# Mutating an antibody Fv against TOM20

The target was the mitochondrial import receptor subunit TOM20 homolog from Percomorphaceae.

Target sequence: KERAGLAKLPDLKDAEAVQKFFLEEIQLGEELLAQGDYEKGVDHLTNAIAVCGQPQQLLQVLQQTLPPPVFQMLLTKLPSISQQLRVLCLAQGDFDT

Starting Fv, numbered sequentially along each chain: VH: QVQLQESGPGLVKPSETLSLTCAVSGHSITSFYFWGWIRQPPGRGLEWIGSINHYGRTTTNPSLKSRATISVDTSKNQFSLKLNSVTAADTAVYYCAREGIITQEIDYWGQGTLVTVSS VL: DIQLTQSPSFLSASVGDRVTIICRASQGSFNNLAWYQQKPGKAPKLLIYAASVLESGVPSRFSGSGSGTEFTLTISSLQPEDFATYYCQQSSNLRLTFGQGTKVEIK

Co-folded model of the target and the binder:
Amino acid sequence: KERAGLAKLPDLKDAEAVQKFFLEEIQLGEELLAQGDYEKGVDHLTNAIAVCGQPQQLLQVLQQTLPPPVFQMLLTKLPSISQQLRVLCLAQGDFDT
Amino acid sequence: QVQLQESGPGLVKPSETLSLTCAVSGHSITSFYFWGWIRQPPGRGLEWIGSINHYGRTTTNPSLKSRATISVDTSKNQFSLKLNSVTAADTAVYYCAREGIITQEIDYWGQGTLVTVSS
Amino acid sequence: DIQLTQSPSFLSASVGDRVTIICRASQGSFNNLAWYQQKPGKAPKLLIYAASVLESGVPSRFSGSGSGTEFTLTISSLQPEDFATYYCQQSSNLRLTFGQGTKVEIK
């Protein structure tokens, strides 16, 4: 059982376990967002980003798919390495205009 | 149970506008999904046309962006495709679809409707 | 945009055979690859999503694997109902791309 930001991470040397954790956190995040539980949904997406091999690509998708207030909530919960990713995502702006 | 059903004219004249509607039942169109259009010319492969999400953001295949418009009508639980200036190359079976919001896998497809473009 | 190339485009196999279909992407992504089965006159059906997750109701003889730029769909023991066309699909930058398809026919 996990709290936001304190997930029990898999053994990062076990690629299969990492992929499973990533997929489970993505799916749980999606389900919680669909139920309107944005804060918990975002917490799980943050866990998925933490183990993602290409976090920039995932963040670009999230910026385009999440409502802007929810995406901003996500950005506030990312660690400091993610600040460079925030700048990149904001510079790309709204892709569907 | 979620069901998607395409509707619209099966025959469209060249240079005119192809117009299709997808009725969604068993689920709200305002839920956290993308709603998409895919087409398949007879005997050929699948081509994604575009998608729209619950607050109206659209993404469109660059090859079709100048001609394709996707819209949503939440009061009717429907979304629609308009494709302008059609030619015989637009003859295809058109499918509507529900896509996961992040990974965009298509878990529900409509049955498909053949649209033929001919004079 | 990501280009997806399937191999083979066509294969002939017997009931009971192990079948492997490969999907190669022109560039890597976060492993959001899906596999679909399509029978003539019908809409495609989702088999596998997120590269390796089996959709509910899909027989366990289907499996998916791979990451980065190379993904496989495997049918461990081909059944008569598995003769169909198979497509891979991925999204990048919210644009969906399909492979050209692999038609599996009876030998």
């Amino acid at each position: 059982k996990e709290r936001a930001g304190l997930a029990k991470l898999p053994d990062l040397k076990d690629a299969e376990a990492v992929q499973k954790f990533f997929l489970e956190e993505i799916q749980l995040g999606e389900e919680l967002l669909a139920q309107g539980d944005y804060e918990k949904g975002v917490d799980h997406l943050t866990n998925a980003i933490a183990v993602c091999g290409q976090p920039q690509q995932l963040l670009q998708v999230l910026q385009q798919t999440l409502p802007p207030p929810v995406f901003q909530m996500l950005l506030t919960k990312l660690p400091s390495i993610s600040q460079q990713l925030r700048v990149l995502c904001l510079a790309q702006g709204d892709f569907d205009t | 149970q979620v069901q998607l059903q395409e509707s619209g004219p099966g025959l469209v004249k060249p240079s005119e506008t192809l117009s299709l509607t997808c009725a969604v039942s068993g689920h709200s169109i305002t839920s956290f999904y993308f709603w998409g259009w895919i087409r398949q010319p007879p005997g050929r492969g699948l081509e994604w046309i575009g998608s729209i999400n619950h607050y109206g953001r659209t993404t469109t295949n660059p090859s079709l962006k100048s001609r394709a418009t996707i819209s949503v009508d939440t009061s009717k639980n429907q979304f629609s495709l308009k494709l302008n200036s059609v030619t015989a190359a637009d003859t295809a079976v058109y499918y509507c679809a529900r896509e996961g919001i992040i990974t965009q896998e298509i878990d529900y497809w409509g049955q498909g409707t053949l649209v033929t473009v001919s004079s | 945009d990501i280009q997806l190339t399937q191999s083979p485009s066509f294969l002939s196999a017997s009931v009971g055979d192990r079948v492997t279909i490969i999907c190669r992407a022109s560039q890597g992504s976060f492993n959001n690859l899906a596999w679909y089965q399509q029978k003539p006159g019908k809409a495609p059906k989702l088999l596998i999503y997120a590269a390796s997750v089996l959709e509910s109701g899909v027989p366990s003889r289907f499996s998916g694997s791979g990451s980065g730029t190379e993904f496989t769909l495997t049918i461990s023991s081909l059944q008569p109902e598995d003769f169909a066309t198979y497509y891979c699909q991925q999204s990048s930058n919210l644009r969906l791309t399909f492979g050209q398809g692999t038609k599996v026919e009876i030998k």

Every structure and effect on binding below was predicted by computation rather than measured.

## 1. Heavy-chain R57Y

The heavy-chain R57Y mutant was predicted to be a worse binder than the starting Fv. This CDR-H2 arginine had formed a salt bridge with target D94, touched target D96 and hydrogen-bonded to the backbone of target Q64. The mutant could not be placed reliably, perhaps because tyrosine lacks the positive charge that suits this acidic patch.

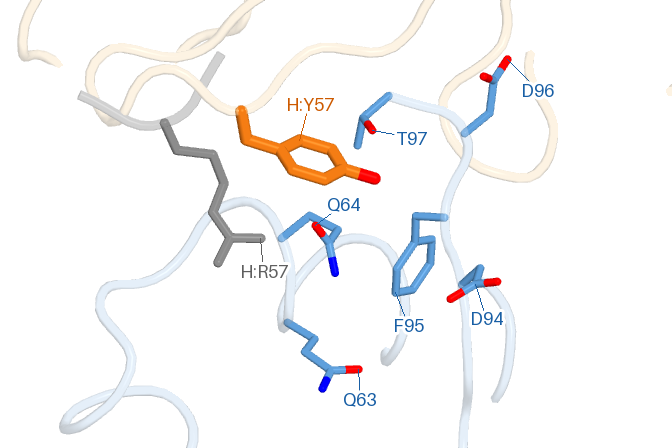
Heavy-chain R57Y, with the old side chain gray, the new one orange, and target residues including Q64, D94 and D96 blue. Here and below, any dashes link polar atoms that lie close in one sampled model; only those that persist from model to model count as bonds in the text.

## 2. Light-chain F30D

Where light-chain F30D was made, predicted affinity slipped. The CDR-L1 ring had rested against target F22, Q57, L58 and V61. No dependable pose emerged, but burying a charged aspartate against this largely hydrophobic surface would probably be costly.

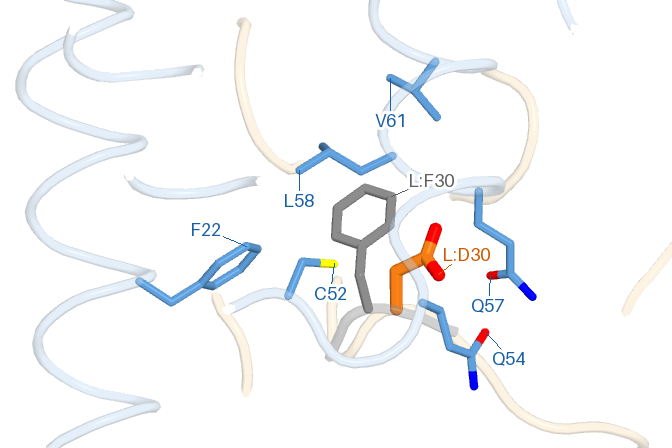
Light-chain F30D, overlaid on the earlier pose, with target F22, Q57, L58 and V61.

## 3. Heavy-chain T60I, light-chain G28N and S52R

With heavy-chain T60I and light-chain G28N and S52R, the Fv was predicted to bind less tightly. The original residues had only grazed the target: threonine at target D96, glycine at target Q54 and Q57, and serine at target Q19. The mutant's placement was uncertain, and these faint contacts did not explain the loss.

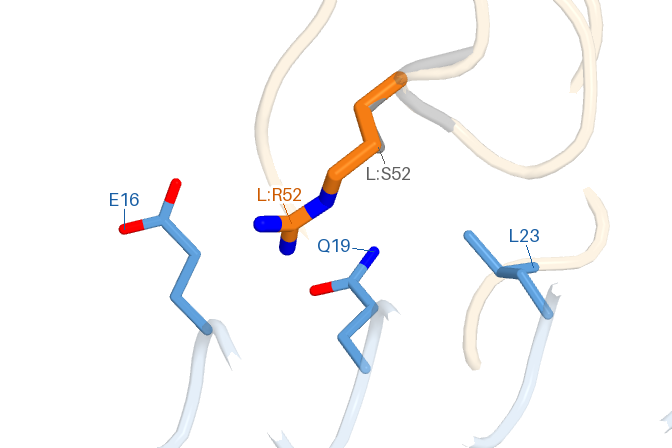
Light-chain S52R, overlaid on the earlier pose, with target E16, Q19 and L23.

## 4. Heavy-chain T59N and I102L, light-chain F30L

The mutant combining heavy-chain T59N and I102L with light-chain F30L was a worse predicted binder than the current lead. Heavy-chain T59 had touched target D96, while heavy-chain I102, in CDR-H3, had nestled among target I26, E30, L45 and L62. Both new leucines preserved hydrophobicity but changed shape, which may have spoiled the fit. With no trustworthy pose and several changes, the cause remained open.

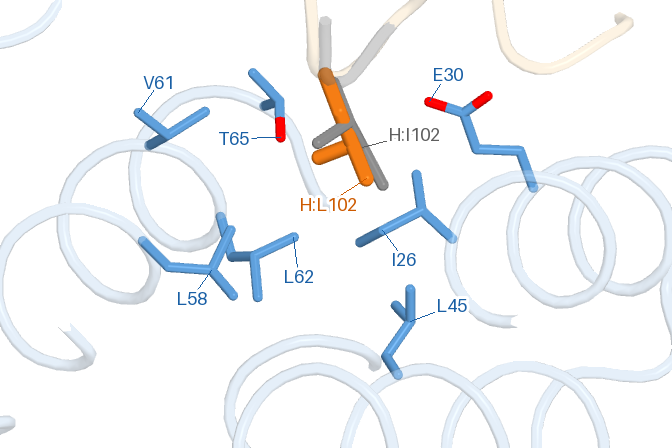
Heavy-chain I102L with target I26, E30, L45 and L62.

## 5. Heavy-chain H54L

Where heavy-chain H54L was introduced, computed affinity fell. This CDR-H2 histidine had made no lasting target contact, and the mutant's pose was unresolved, so contacts offered no explanation.

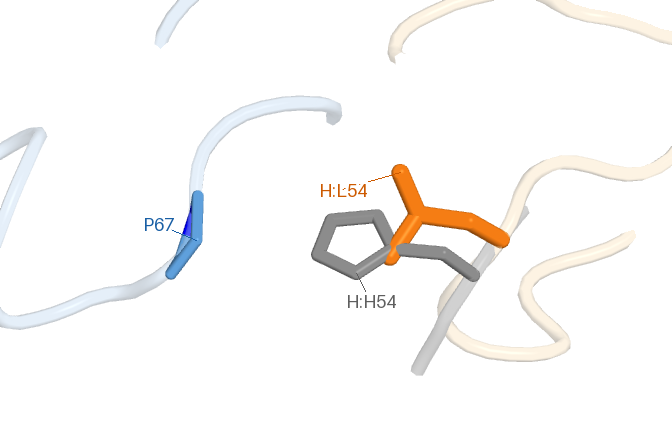
Heavy-chain H54L with target P67.

## 6. Light-chain N32Y

With light-chain N32Y, the modelled Fv appeared to bind more tightly. The CDR-L1 asparagine had not engaged the target consistently, whereas tyrosine lay against target Q19. Its larger side chain plausibly bridged a gap. This mutant became the current lead.

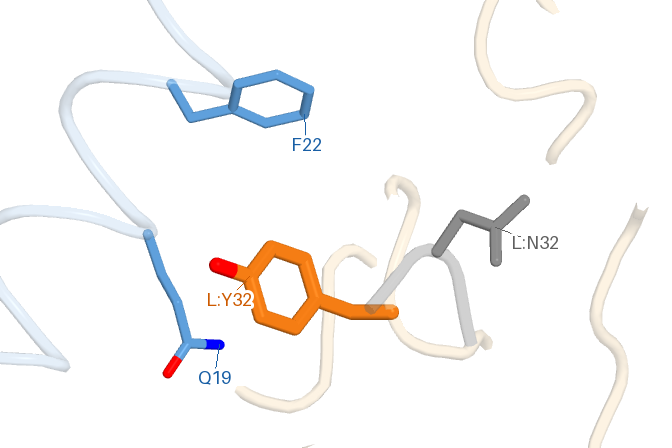
Light-chain N32Y with target Q19 and F22, the old binder overlaid on the new pose.

## 7. Light-chain S29G and L94R

The light-chain S29G and L94R mutant was predicted to be a far worse binder than the current lead. The serine had only brushed target Q54 and Q57, but the CDR-L3 leucine had sat against target V61, Q64 and T65. No reliable pose was found. A long, charged arginine may have fitted poorly, or glycine may have loosened CDR-L1.

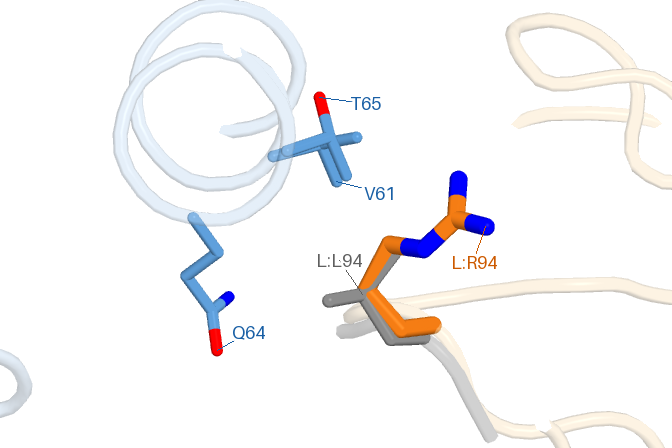
Light-chain L94R, overlaid on the earlier pose, with target V61, Q64 and T65.

## 8. Heavy-chain F32W and I102M, light-chain Y32S

Where heavy-chain F32W and I102M joined light-chain Y32S, predicted affinity dropped sharply. Heavy-chain F32, in CDR-H1, had met target L33 and A34, and heavy-chain I102 had met target I26, E30 and L62. Tryptophan added bulk, methionine added flexibility, and serine removed the ring that reached target Q19. Any of these could have hurt, and the complex was too uncertain to interpret.

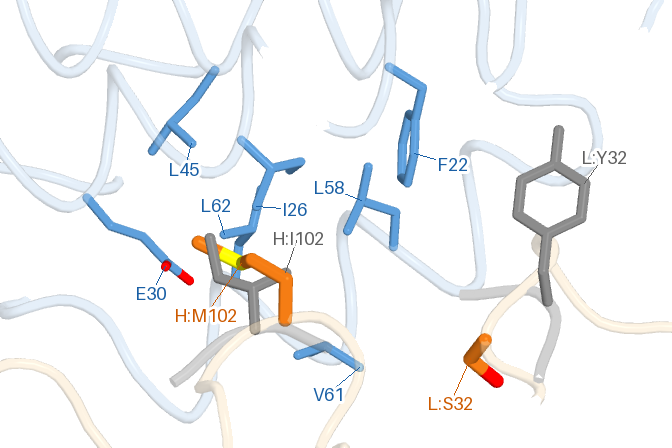
Heavy-chain I102M and light-chain Y32S with target F22, I26, E30 and L62.

## 9. Heavy-chain N53T, light-chain N31L

With heavy-chain N53T and light-chain N31L, the Fv was expected to bind more tightly. The heavy-chain asparagine had skimmed target Q64 and T65, the light-chain one had no stable contact, and neither replacement touched the target steadily.

Instead, the pose shifted. Heavy-chain F32 traded target A34 for target Y38, heavy-chain Y33 picked up target A34, and heavy-chain Y55 hydrogen-bonded to the backbone of target T65. Heavy-chain R57 lost its hydrogen bond to target Q64, and heavy-chain I101 left target T65. The benefit therefore seemed indirect. Both mutations entered the current lead.

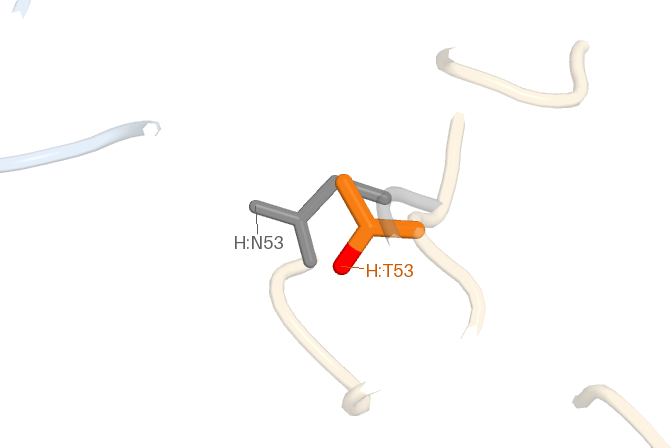
Heavy-chain N53T, the old binder overlaid on the new pose, with no target residue near enough to draw.

## 10. Heavy-chain I102V

The heavy-chain I102V mutant was a far worse predicted binder than the current lead. Valine kept the backbone hydrogen bond to target E30 and the contact with target L62, but exchanged packing against target E30 and L45 for target I26. The pose moved, and heavy-chain I101 regained target T65. In this background, the shorter side chain may have underfilled the hydrophobic pocket.

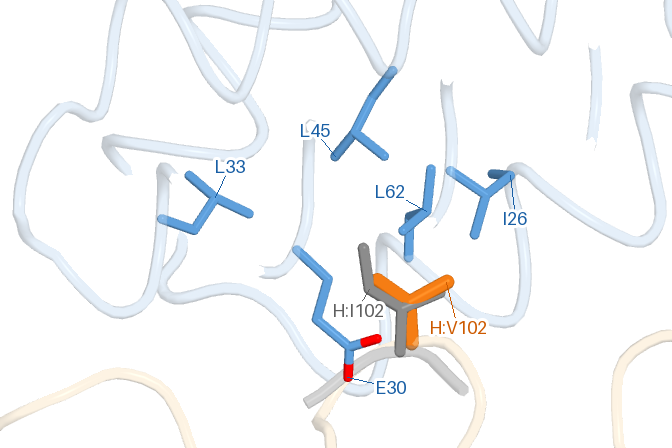
Heavy-chain I102V with target I26, E30, L45 and L62.

## 11. Light-chain F30H

Where light-chain F30H was made, modelled affinity slipped. Phenylalanine had leaned on target Q57 and L58, whereas histidine found no steady partner, although heavy-chain I102 gained target I26. The smaller, more polar ring seemed a poor substitute on a greasy surface.

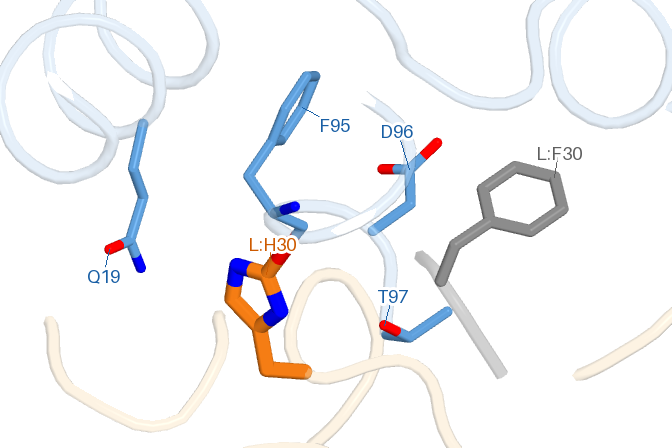
Light-chain F30H with target Q19, F95, D96 and T97, the old binder overlaid on the new pose.

## 12. Heavy-chain E105R

With heavy-chain E105R, the Fv was predicted to bind more tightly. The CDR-H3 glutamate had scarcely reached target Q27, while arginine formed a salt bridge with target E30, probably turning repulsion into attraction. Light-chain F30 also moved from target Q57 and L58 to target Q19 and L23. This mutant became the current lead.

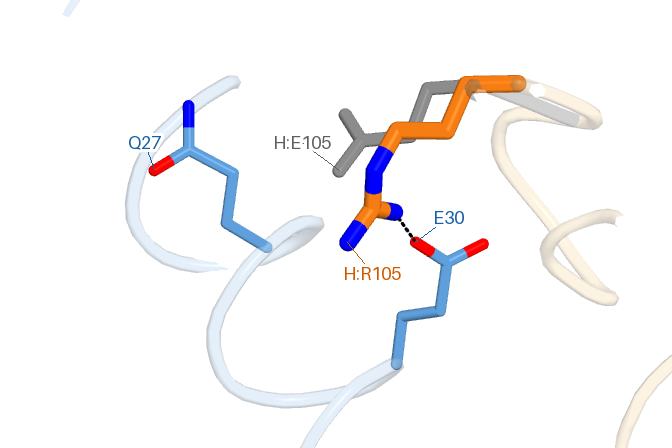
Heavy-chain E105R with target Q27 and E30.

## 13. Heavy-chain I101P

The heavy-chain I101P mutant was computed to be a worse binder than the current lead. Isoleucine had touched target T65 and hydrogen-bonded through its backbone to target E30. Proline touched both but lost the bond. Its lack of a backbone NH was a likely cause.

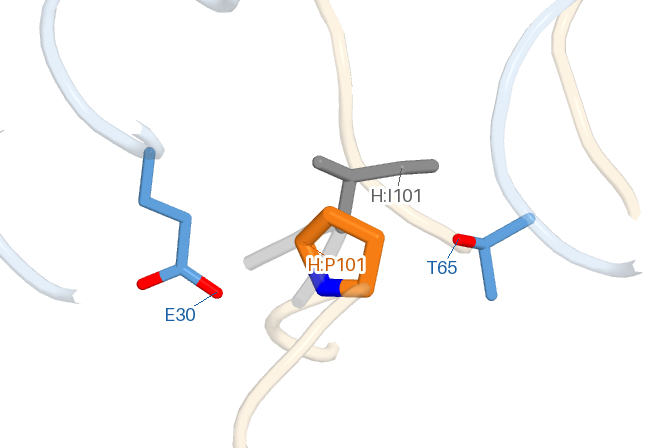
Heavy-chain I101P with target E30 and T65.

## 14. Light-chain L94F

Where light-chain L94F was made, predicted affinity declined. Phenylalanine retained leucine's contacts with target Q64 and T65 and added target V61, so lost contacts did not explain the result. The rigid ring may have fitted less comfortably.

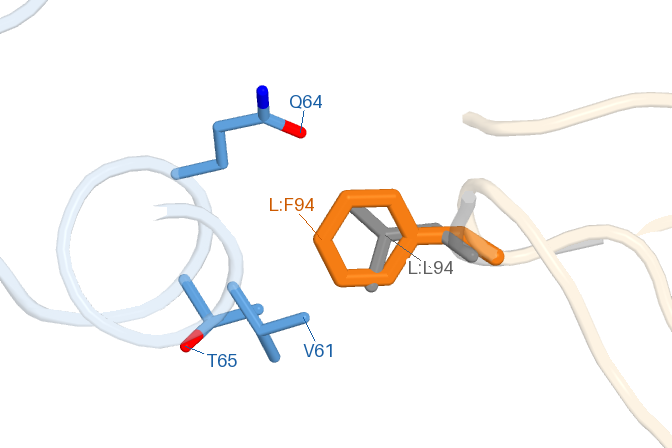
Light-chain L94F with target V61, Q64 and T65.

## 15. Heavy-chain I102V, light-chain Y32N

With heavy-chain I102V and light-chain Y32N, the modelled Fv appeared to bind about as tightly as the current lead, which was retained. Valine held target E30 and L62 but lost target L45, and light-chain F30 lost target Q19. The light-chain tyrosine by now only grazed target L58 and V61, and asparagine grazed target V61. Valine's earlier penalty did not recur, perhaps because of heavy-chain R105 or the accompanying reversion.

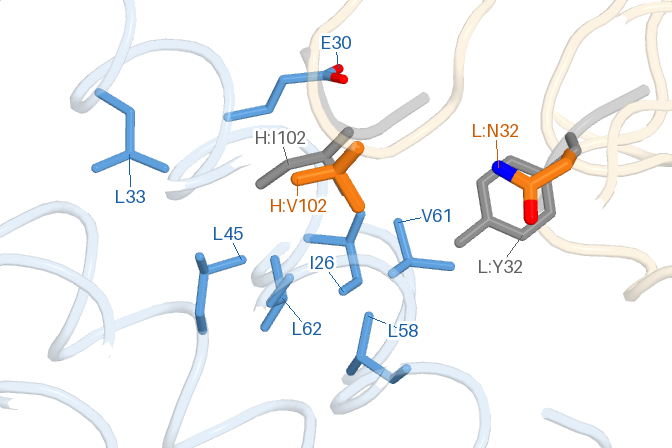
Heavy-chain I102V and light-chain Y32N with target E30, L45, V61 and L62.

## 16. Heavy-chain F32L and I102V, light-chain E55Q

The mutant combining heavy-chain F32L and I102V with light-chain E55Q was a better predicted binder than the current lead. Leucine preserved phenylalanine's contacts with target L33 and P67. Valine kept target L45 and its backbone bond to target E30, exchanging target L62 for I26.

Light-chain position 55, in CDR-L2, had no steady contact before or after, though nearby light-chain V53 gained target L23. Removing a negative charge may have eased the approach to the acidic target helix, but no mutation's contribution was isolated. All three were kept.

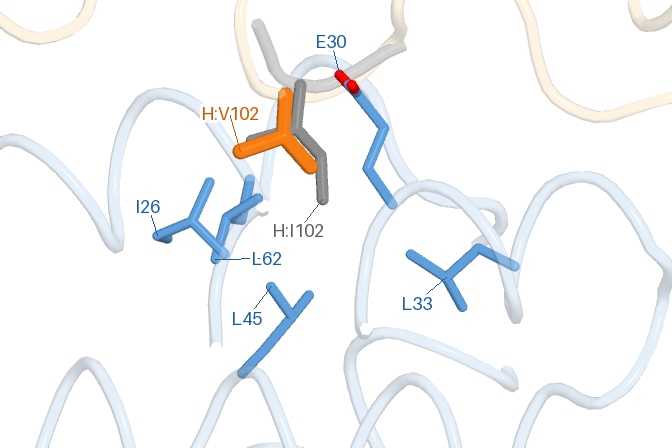
Heavy-chain I102V with target I26, E30, L33, L45 and L62.

## The final design

Mutant 16 was the best overall, predicted to bind far better than the starting Fv, with a confidently modelled interface. It carried heavy-chain F32L, N53T, I102V and E105R, and light-chain N31L, N32Y and E55Q.

Final sequence: VH: QVQLQESGPGLVKPSETLSLTCAVSGHSITSLYFWGWIRQPPGRGLEWIGSITHYGRTTTNPSLKSRATISVDTSKNQFSLKLNSVTAADTAVYYCAREGIVTQRIDYWGQGTLVTVSS VL: DIQLTQSPSFLSASVGDRVTIICRASQGSFLYLAWYQQKPGKAPKLLIYAASVLQSGVPSRFSGSGSGTEFTLTISSLQPEDFATYYCQQSSNLRLTFGQGTKVEIK

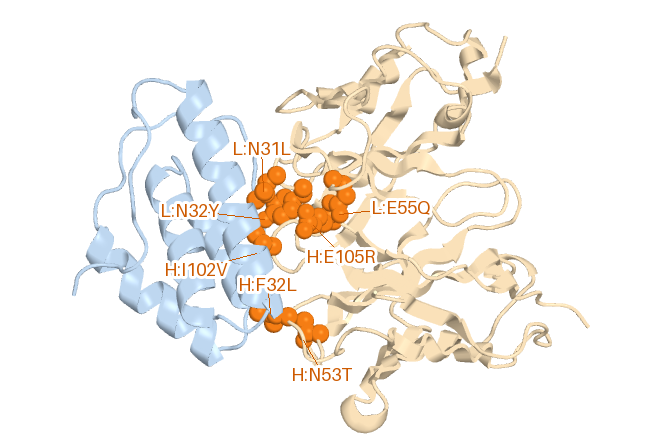
The final complex, with the target pale blue, the binder pale orange and the mutated side chains as orange spheres.

## What the predictions favored

The predictions favored surrounding target E30 with CDR-H3: backbone hydrogen bonds from heavy-chain positions 101 to 103, the hydroxyl of heavy-chain T103, and a positive charge at heavy-chain 105. Heavy-chain 102 suited a beta-branched hydrophobic residue facing target I26 and L45, with valine acceptable only in some backgrounds.

Hydrophobic side chains flanked this center. Light-chain F30, L31 and V53 covered the patch around target F22 and L23, heavy-chain L32 met target L33 and P67, and light-chain L94 met target Q64 and T65. Heavy-chain R57 and Y55 hydrogen-bonded to the backbone of those last two residues, and light-chain Y49 to target Q27.

The predictions argued against polar replacements for light-chain F30, bulkier ones for light-chain L94, and heavy-chain I101P, R57Y and H54L. They also favored retesting a rejected mutation once the surrounding interface had changed.